# Fitting a helical minibinder to a cytidylyltransferase

How does a small protein grip a surface that is both greasy and charged? Nonpolar side chains gain from being covered, but a charged group that loses its water needs a partner in return. That is the problem posed by this site on 2-C-methyl-D-erythritol 4-phosphate cytidylyltransferase from Caldicellulosiruptor saccharolyticus.

Target sequence: MRTFALVCAAGSGKRFGGSTPKQFLFLEDKMVIEYSLCVFENSPFIDGVVILIPNGYKNIGDVLKEKYKKVLFWDYGEDERAKTVKKGLELIKGMCDFVAIHDAVRPFIDLELIEKLILEVKSSFAVAPAVSAKDTVKYVVDGYVQNTIPRENVYLVQTPQVFKFDLIYGAYEKFEDTCFTDDLQYVEALGVKPKIVENSSLNFKITTKEDMIFAKAIVEQFLK

Starting binder, 88 residues: DDEDDAERRRRRREILDLLMQIMQKFRAYRSGGGGDGGLSPEEQRAAIRKLIRKLRNLLRAAAEDDPEFQRLKEAFDRLLDEVMEEIE

Co-folded model of the target and the binder:
């Protein structure tokens, strides 16, 4: 039974500016993307990795493929995340039984998380890490609170999101004209109820300059 | 030594927890406030300031008797100054 990681790294960063995609910026001695690649490389539960990168970054793709043994190949992604994932699933079709779909800008996953996700997906067929809501959650319309949503039932989902391959591939085929916000939503649209594994807020997505500053501090002070 | 290492790990975990709380509230503040329970911008800033004060006090205390935490304090004080500038 084989599990591949599909690493989504094709984001251009248009909304936040900058000349270099955030996944390729350095956090100390490694690029953002390499932190999760190191985890996949060292995990006994990951058999292969495929990376989807932006156009114009062949040199980085080649370097990563040479540096990490489990990186089997890379290809260019698409202009939307959903299309990039669909392309990645096509590239690995028939090569694995499970796929872990991961955002390259979430560097702080760990080996324990990967183990939990891969063991869980064997029974649930769809699983993702999530963090429970810490603050009171309100439903608001036109600036007025309508009601309080019980926060114990509210989770903020992260990646890697792990699926039985045929399930997520079939969902992407069936809903190919829809751009849902995450991969769980594709299998939810089939009527599947994915499982959650509670995780740490440390697994945040780098989206702003301030996130990079926090990420650098974490690497320098806590991951050495 | 093992007890000292365990205490050092506990302090680092407490520091990391506070940093993550600050980051989460700062992200909510920057996004326009809808994600943190409907607090006003000023209430959001006050919450961030309180957490920053708590983290600075913890770092100061830890740095008085451990050089490792002195380096940590120097790095995080700079980070916290940047956050304070953004919310003021």
């Amino acid at each position: 039974m084989r599990t591949f990681a599909l690493v989504c790294a094709a984001g251009s960063g248009k909304r936040f500016g900058g000349s270099t995609p955030k996944q390729f910026l350095f956090l100390e001695d490694k690029m953002v993307i390499e932190y999760s690649l190191c985890v996949f490389e060292n995990s006994p539960f990951i058999d292969g990795v495929v990376i989807l990168i932006p156009n114009g970054y062949k040199n980085i793709g080649d370097v990563l493929k040479e540096k990490y043994k489990k990186v089997l190949f890379w290809d260019y992604g698409e202009d939307e995340r959903a299309k990039t994932v669909k392309k990645g699933l096509e590239l690995i079709k028939g090569m694995c039984d499970f796929v872990a779909i991961h955002d390259a800008v979430r560097p702080f996953i760990d080996l324990e998380l990967i183990e939990k996700l891969i063991l869980e997906v064997k029974s649930s067929f769809a699983v993702a890490p999530a963090v429970s809501a810490k603050d009171t959650v309100k439903y608001v319309v036109d600036g007025y609170v309508q009601n309080t949503i019980p926060r114990e039932n509210v989770y903020l989902v992260q990646t890697p999101q792990v699926f039985k391959f045929d399930l997520i591939y079939g969902a992407y085929e069936k809903f190919e004209d829809t751009c849902f916000t995450d991969d769980l939503q594709y299998v939810e649209a089939l009527g599947v109820k994915p499982k959650i594994v509670e995780n740490s807020s440390l697994n945040f997505k780098i989206t702003t300059k301030e996130d990079m500053i926090f990420a650098k501090a974490i690497v320098e002070q806590f991951l050495k | 030594d093992d007890e000292d290492d365990a205490e050092r790990r506990r302090r680092r975990r407490e520091i990391l927890d506070l940093l993550m709380q600050i980051m989460q509230k700062f992200r909510a503040y920057r996004s326009g406030g809808g994600g943190d329970g409907g607090l006003s911008p000023e209430e959001q800033r006050a919450a961030i300031r309180k957490l920053i004060r708590k983290l600075r006090n913890l770092l100061r205390a830890a740095a008085e008797d451990d050089p490792e935490f002195q380096r940590l304090k120097e790095a995080f004080d700079r980070l916290l100054d940047e956050v304070m500038e953004e919310i003021e």

Every structure and binding outcome here is a prediction, with no experimental measurement behind it. Each step alters the current lead, meaning the best design so far, and is compared with it.

## Step 1: arginine 30 to leucine and leucine 72 to methionine

Q: The starting binder has no reliable docked position, so Arg30 in its first helix and Leu72 in its third have no contacts to describe. Is swapping them for leucine and methionine likely to hurt the interaction?

A: No, it should help greatly, and this variant becomes the lead. Leu30 rests against the target's Glu210, and Met72 against its Gln221 and Phe222. Even glutamate and glutamine have hydrocarbon stems that a nonpolar neighbour can cover. The swaps arrive together, so neither can claim the gain alone.

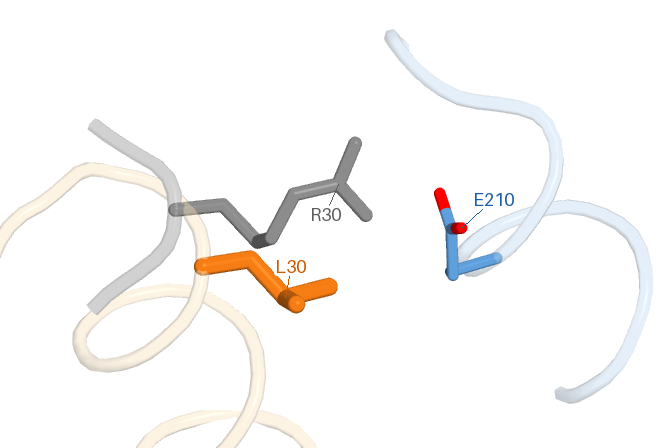
Arginine 30 to leucine beside the target's Glu210, with the old side chain gray, the new one orange and target residues blue. These views use one predicted model apiece and draw its polar contacts as dashes; only those that persist from model to model count as bonds in the text.

## Step 2: leucine 79 to alanine

Q: The binder's Leu79, in the third helix, lies against the target's Ile213 and Phe214. Suppose we trim it to alanine. What happens to binding?

A: Predicted binding increases, and the swap is kept. Ala79 only grazes the target's Ile213 and Ala217, but the binder's Ile22 now reaches Phe214, its Glu82 meets Ile213, and its Arg78 forms a salt bridge with Glu220. Although its Arg12 and Phe76 lose contacts with Gln221, the smaller side chain may let the helices settle better overall.

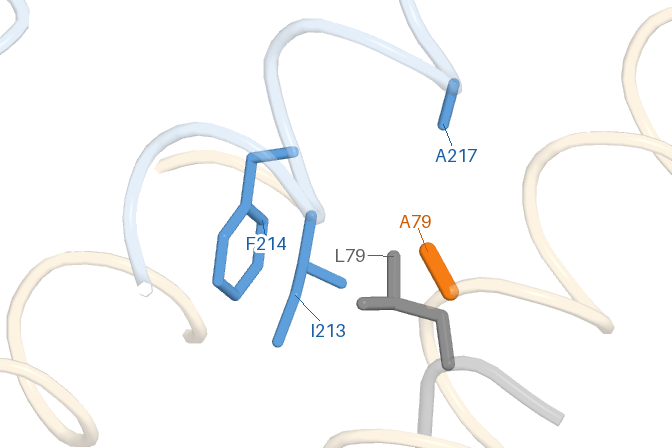
Leucine 79 to alanine, with the target's Ile213, Phe214 and Ala217.

## Step 3: arginine 27 to methionine

Q: In the first helix, the binder's Arg27 forms a salt bridge with the target's Asp211 and a hydrogen bond to the backbone of Lys205. Is methionine here a gain or a loss?

A: Seemingly a large loss in predicted binding, so the lead stands. Met27 lies against the target's Glu210, Asp211 and Phe214, but can replace neither polar bond. It probably covers an acidic group without offering any compensating charge.

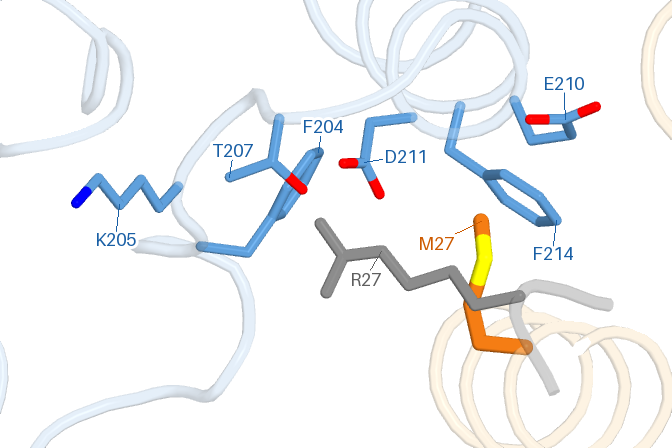
Arginine 27 to methionine, with target residues including Lys205, Glu210, Asp211 and Phe214.

## Step 4: phenylalanine 26 to leucine

Q: Next door, the binder's Phe26 presses on the target's Glu210 and Phe214. Does leucine favour or disfavour binding?

A: It strongly disfavours modelled binding and is dropped. Leu26 hardly reaches Phe214. The binder's third helix picks up contacts there, but its Ile22 loses Phe214 and its Arg27 loses the hydrogen bond to Lys205. The broad aromatic ring apparently fills a space that leucine cannot, and helps hold its neighbours in position.

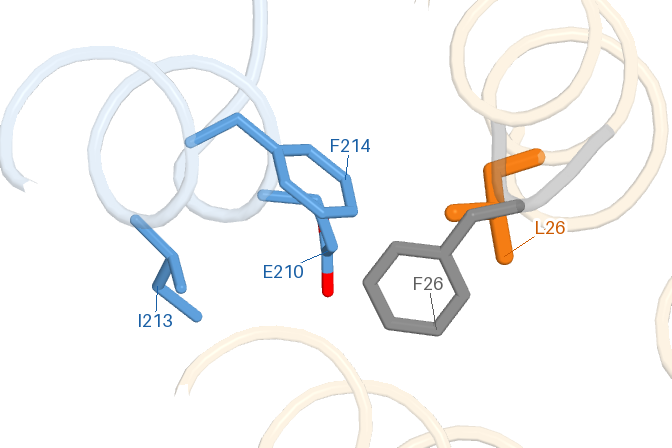
Phenylalanine 26 to leucine, with the target's Glu210, Ile213 and Phe214.

## Step 5: alanine 75 to methionine and alanine 79 to lysine

Q: In the third helix, the binder's Ala75 brushes the target's Ala217, Glu220 and Gln221, while Ala79 brushes Ile213 and Ala217. Are methionine at 75 and lysine at 79 tolerated without loss of affinity?

A: No, predicted affinity falls sharply, and neither is kept. The variant no longer docks convincingly. A long, charged lysine facing a nonpolar patch is a reasonable suspect, but the paired swaps leave the cause open.

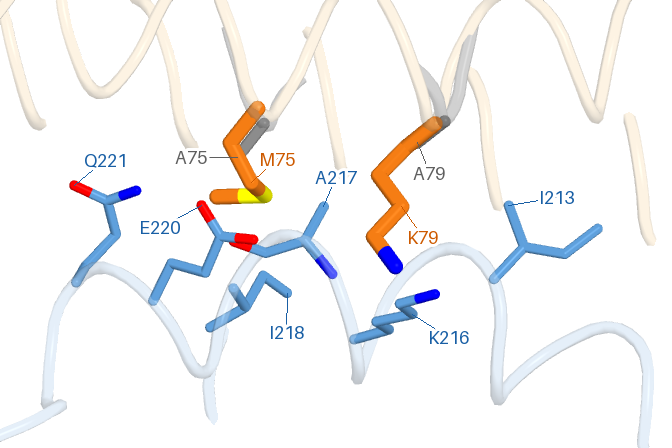
Alanine 75 to methionine and alanine 79 to lysine, overlaid on the lead's pose near the target's Ile213, Ala217, Glu220 and Gln221.

## Step 6: methionine 72 to leucine

Q: The binder's Met72 now rests on the target's Gln221. Is returning it to leucine likely to hurt?

A: Yes, it likely weakens binding, so methionine stays. Leu72 touches the target's Gln221 and Phe222 and makes a backbone hydrogen bond to Gln221, which hardly explains a loss. The binder's Asp36 does come near the like-charged Asp135 of the target, and flexible methionine may simply fit more easily.

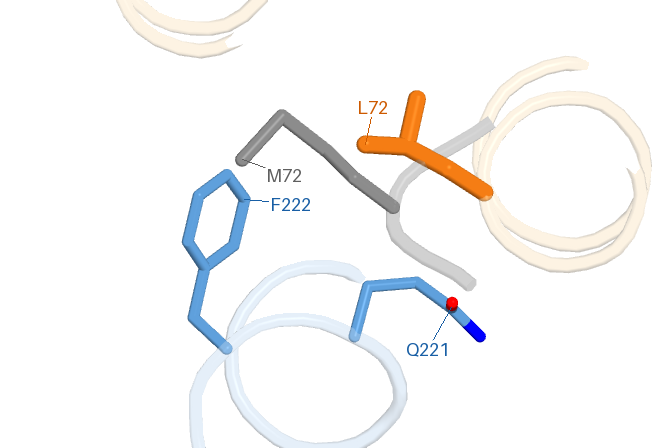
Methionine 72 to leucine, with the target's Gln221 and Phe222.

## Step 7: alanine 75 to arginine

Q: The binder's Ala75 makes only glancing contact with the target's Ala217, Glu220 and Gln221. If we introduce arginine, what happens to binding?

A: Computed binding increases, giving a new lead. Arg75 forms a salt bridge with the target's Glu28, hydrogen-bonds to the backbone of Lys216 and lies along Glu220. The binder's Arg71 takes over the Glu220 salt bridge from Arg78, its Arg12 bonds to Gln221, and its Met23 meets Asp211. Arginine's length and charge seem to reach partners unavailable to alanine.

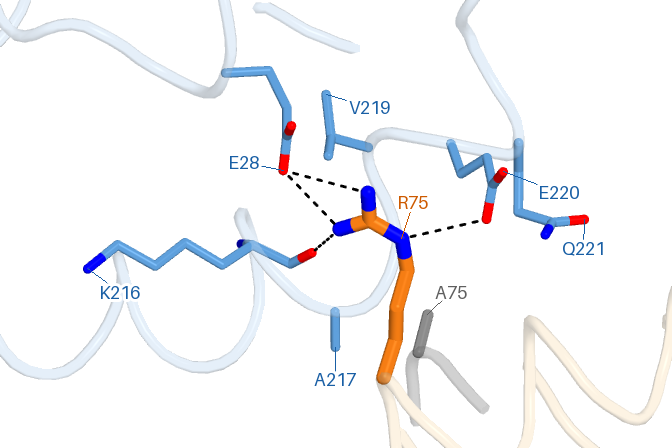
Alanine 75 to arginine, with target residues including Glu28, Lys216 and Glu220.

## Step 8: alanine 79 to isoleucine and valine 83 to leucine

Q: The binder's Ala79 skims the target's Ile213 and Ala217, and Val83, a turn further on, sits against Phe214. Is enlarging them to isoleucine and leucine a gain or a loss?

A: Seemingly a heavy loss in modelled binding, and the lead is unchanged. Ile79 meets Ala217 and Leu83 still meets Phe214, but contacts in the binder's first helix shift: Leu16 leaves the target's Leu202 for Phe222, and Met23 leaves Asp211. Extra bulk may disturb the seating, consistent with step 2, though either swap could be responsible.

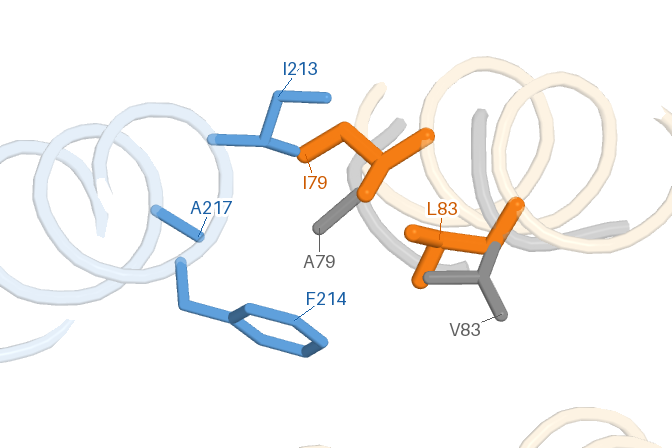
Alanine 79 to isoleucine and valine 83 to leucine, with the target's Ile213, Phe214 and Ala217.

## Step 9: aspartate 36 to glutamate

Q: Asp36, in a binder loop, sits near the target's Asp135, another negative charge. Does glutamate favour or disfavour binding?

A: It does neither appreciably in the prediction, so Asp36 remains. Glu36 adds some contact with Asp135, but lengthening an acid presumably leaves the repulsion in place.

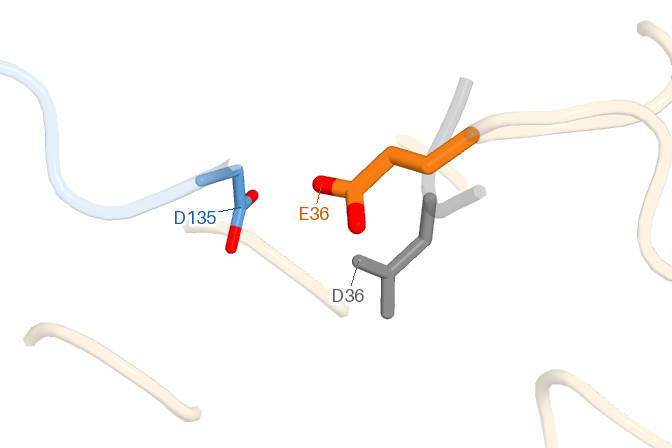
Aspartate 36 to glutamate, with the target's Asp135.

## Step 10: methionine 23 to lysine

Q: The binder's Met23, in the first helix, nestles among the target's Phe204, Asp211 and Phe214. Is lysine tolerated without loss of affinity?

A: No, affinity is predicted to drop, and Met23 is retained. Lys23 still touches both rings and even forms a salt bridge with Asp211. However, the binder's Arg27 trades its bond to the Lys205 backbone for one to Thr207. Burying a charge beside aromatic rings and disturbing Arg27 probably cost more than the bridge repays.

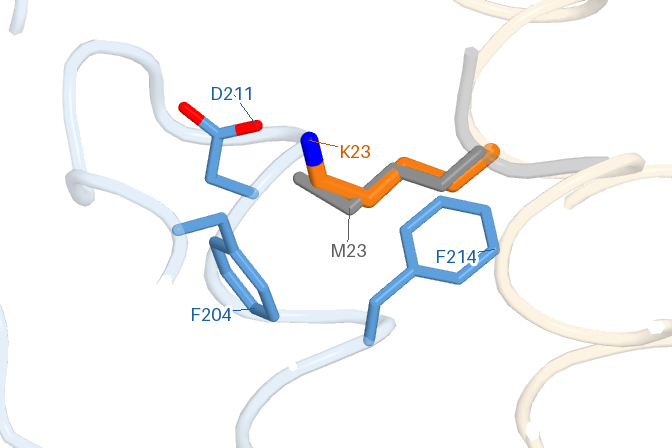
Methionine 23 to lysine, with the target's Phe204, Asp211 and Phe214.

## Step 11: arginine 27 to methionine and aspartate 36 to glutamate

Q: The binder's Arg27 holds the target's Asp211 and Lys205 backbone, while its Asp36 lies near Asp135. Is combining methionine at 27 with glutamate at 36 likely to hurt?

A: Yes, it likely hurts binding badly, and the pair is discarded. No dependable docked structure emerges. Since Glu36 alone made little difference, losing the arginine is the probable cause.

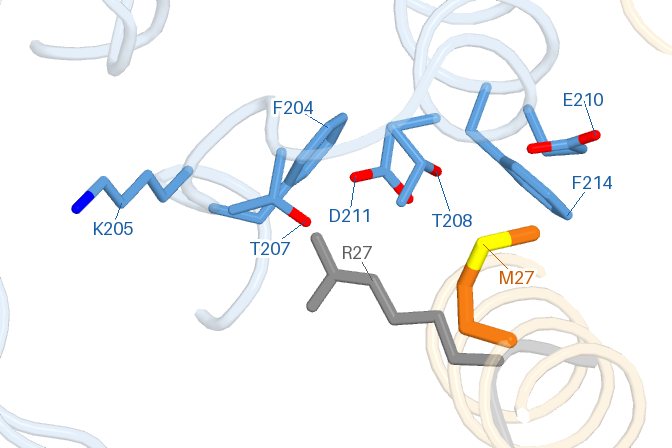
Arginine 27 to methionine, overlaid on the lead's pose among target residues including Lys205 and Asp211.

## Step 12: arginine 27 to methionine and arginine 60 to alanine

Q: The binder's Arg60, in the second helix, has no lasting contact with the target. Suppose it becomes alanine while methionine replaces Arg27, the partner of Asp211 and Lys205. What happens to binding?

A: Predicted binding decreases steeply, so both arginines stay. Again the binder finds no reliable position. Removing the bonds at 27 could account for that, leaving the effect of Ala60 unknown.

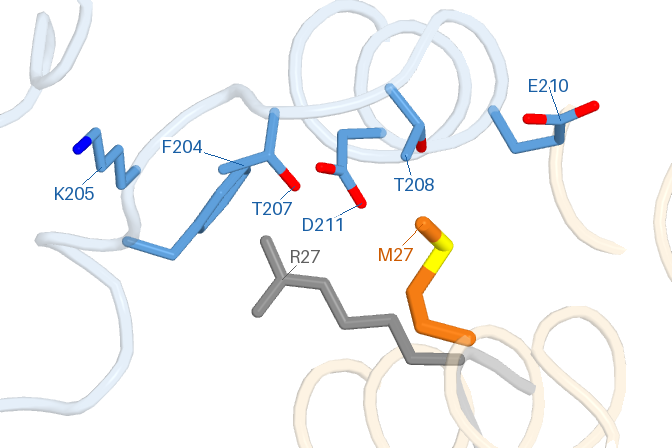
Arginine 27 to methionine, placed on the lead's pose near the target's Phe204, Lys205 and Asp211.

## Step 13: aspartate 65 to arginine and arginine 75 to alanine

Q: The binder's Asp65 is a loop residue with no steady target partner, whereas its Arg75 engages Glu28, Lys216 and Glu220. Is arginine at 65 with alanine at 75 a gain or a loss?

A: Seemingly a loss in computed binding, and the lead holds. Arg65 finds no partner either. Ala75 touches the target's Glu220 and Gln221, but the salt bridge to Glu28 and the hydrogen bond to Lys216 are gone. Read with step 7, this suggests that positive charge helps where it can reach a partner.

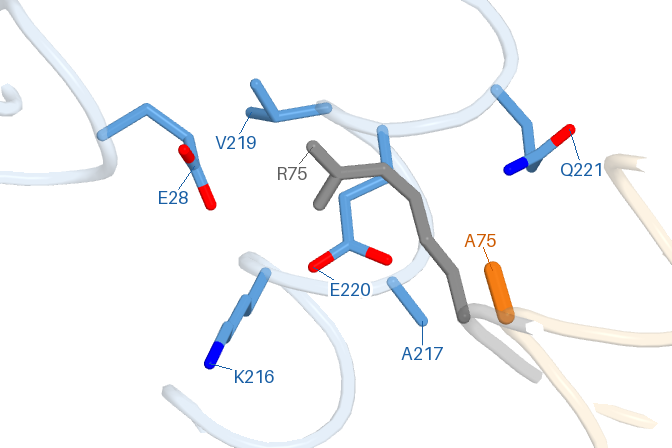
Arginine 75 to alanine, with target residues including Glu28, Lys216, Glu220 and Gln221.

## Step 14: glutamine 24 to arginine

Q: The binder's Gln24, in the first helix, makes no consistent contact with the target. Does arginine favour or disfavour binding?

A: Neither: predicted binding is about the same, and Gln24 stays. Arg24 reaches the target's Lys134, while the binder's Arg12 loses its hydrogen bond to Gln221. Contact between two positive side chains probably offers little.

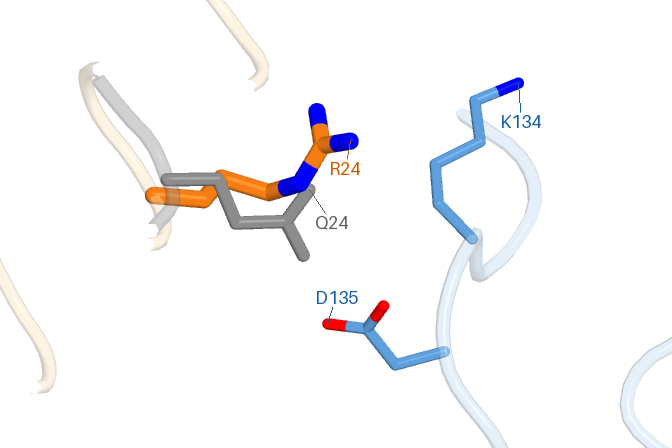
Glutamine 24 to arginine, with the target's Lys134 and Asp135.

## Step 15: arginine 27 to methionine

Q: The lead has acquired Arg75 since step 3, and its Arg27 still bonds to the target's Asp211 and Lys205. Is methionine at 27, on its own, tolerated now?

A: No, much of the predicted affinity is lost, and the swap is rejected. The variant has no trustworthy docked position. This swap alone is therefore enough to explain steps 11 and 12, and Arg75 apparently cannot compensate.

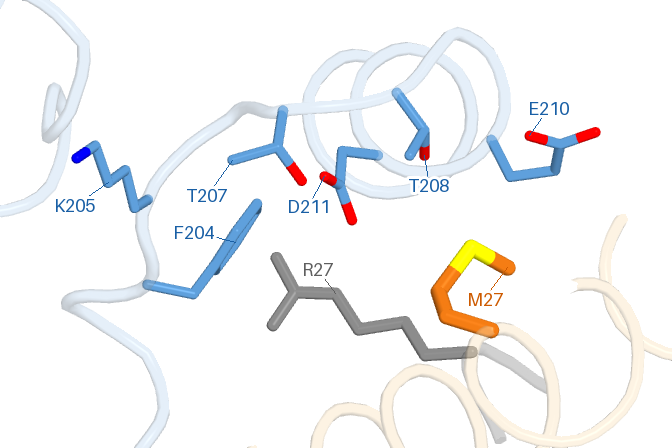
Arginine 27 to methionine, with target residues including Lys205, Thr207 and Asp211.

## Step 16: glutamine 24 to arginine and methionine 72 to isoleucine

Q: The binder's Gln24 has no regular partner, and its Met72 only grazes the target's Gln221 in this lead. Are arginine at 24 and isoleucine at 72 likely to hurt?

A: Yes, they likely weaken binding, and neither is carried forward. Arg24 touches the target's Lys134 and forms a salt bridge with Asp135, while Ile72 grazes Gln221 as methionine did. The contacts do not explain the decline. Because Arg24 alone was neutral, suspicion falls on isoleucine, whose branching near the backbone suits a helix less well.

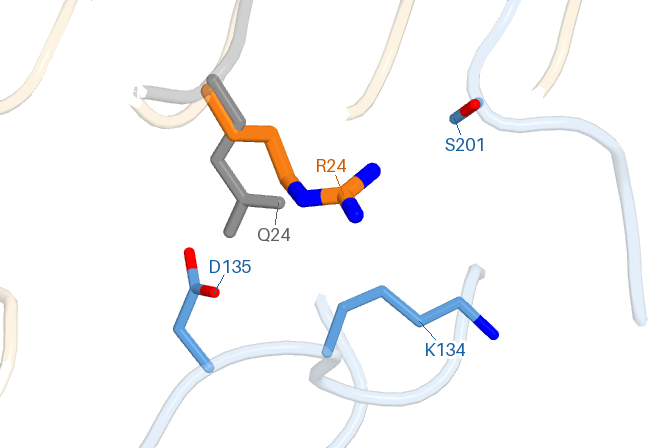
Glutamine 24 to arginine, with the target's Lys134, Asp135 and Ser201.

## Step 17: arginine 27 to histidine

Q: Suppose histidine, another polar residue, replaces the binder's Arg27 opposite the target's Asp211 and Lys205. What happens to binding?

A: Modelled binding decreases sharply, so arginine stays. His27 hydrogen-bonds to Asp211, but the salt bridge and the bond to Lys205 disappear. Histidine is shorter and mostly uncharged at neutral pH, which suggests that polarity alone is insufficient here.

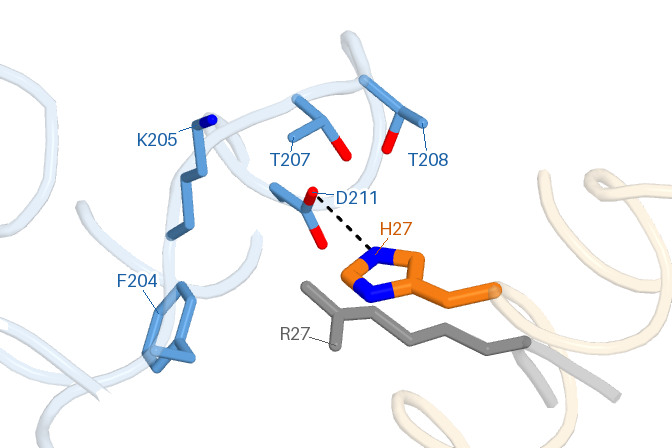
Arginine 27 to histidine, with target residues including Lys205 and Asp211.

## Step 18: glutamate 85 to alanine

Q: The binder's Glu85, near the end of the third helix, has no persistent target contact. Is alanine a gain or a loss?

A: Seemingly neither; the prediction is a wash, and Glu85 is kept. Ala85 makes no steady contact either, so the target probably senses little change.

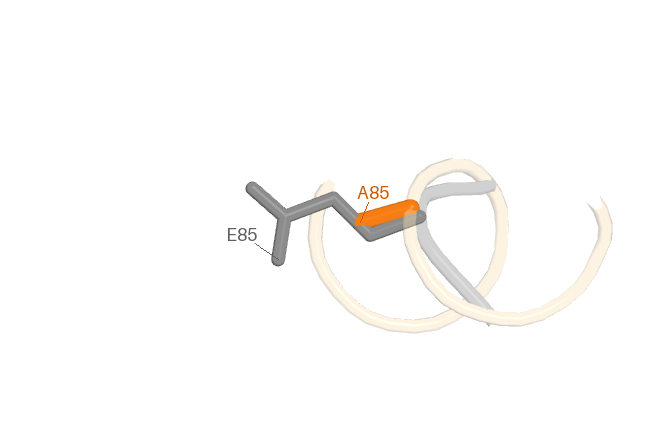
Glutamate 85 to alanine, with no target residue close enough to draw.

## What this target wants

The best design overall is the lead from step 7, carrying arginine 30 to leucine, leucine 72 to methionine, leucine 79 to alanine and alanine 75 to arginine. It docks confidently and is predicted to bind far better than the start.

Final binder: DDEDDAERRRRRREILDLLMQIMQKFRAYLSGGGGDGGLSPEEQRAAIRKLIRKLRNLLRAAAEDDPEFQRMKERFDRALDEVMEEIE

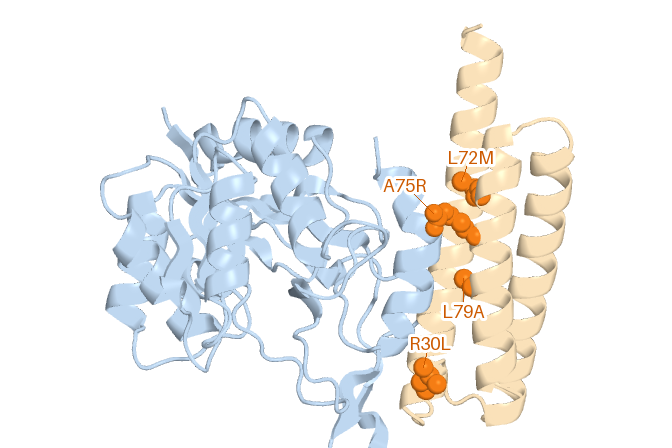
The whole final complex, with the target pale blue, the binder pale orange and side chains that differ from the start as orange spheres.

The predictions favour a nonpolar centre around the target's Phe214, formed by the binder's Leu19, Ile22, Met23, Phe26 and Val83. Position 26 does better with an aromatic ring than with leucine, and 23 with methionine than with lysine. Further out, the binder's Leu16 and Met20 cover Leu202, its Leu30 covers Glu210, and its Phe76 covers Ala217 and Ile218.

They also favour long, positive side chains that reach both an acid and the target's backbone: Arg27 for Asp211 and Lys205, and Arg75 for Glu28 and Lys216. Position 79 appears best kept small, and 72 does best with methionine among the residues tried.

On this evidence, avoid replacing Arg27, shrinking Phe26, putting charge at 23 or crowding 79 and 83 together. An added contact is expected to help only when the rest of the interface stays well seated.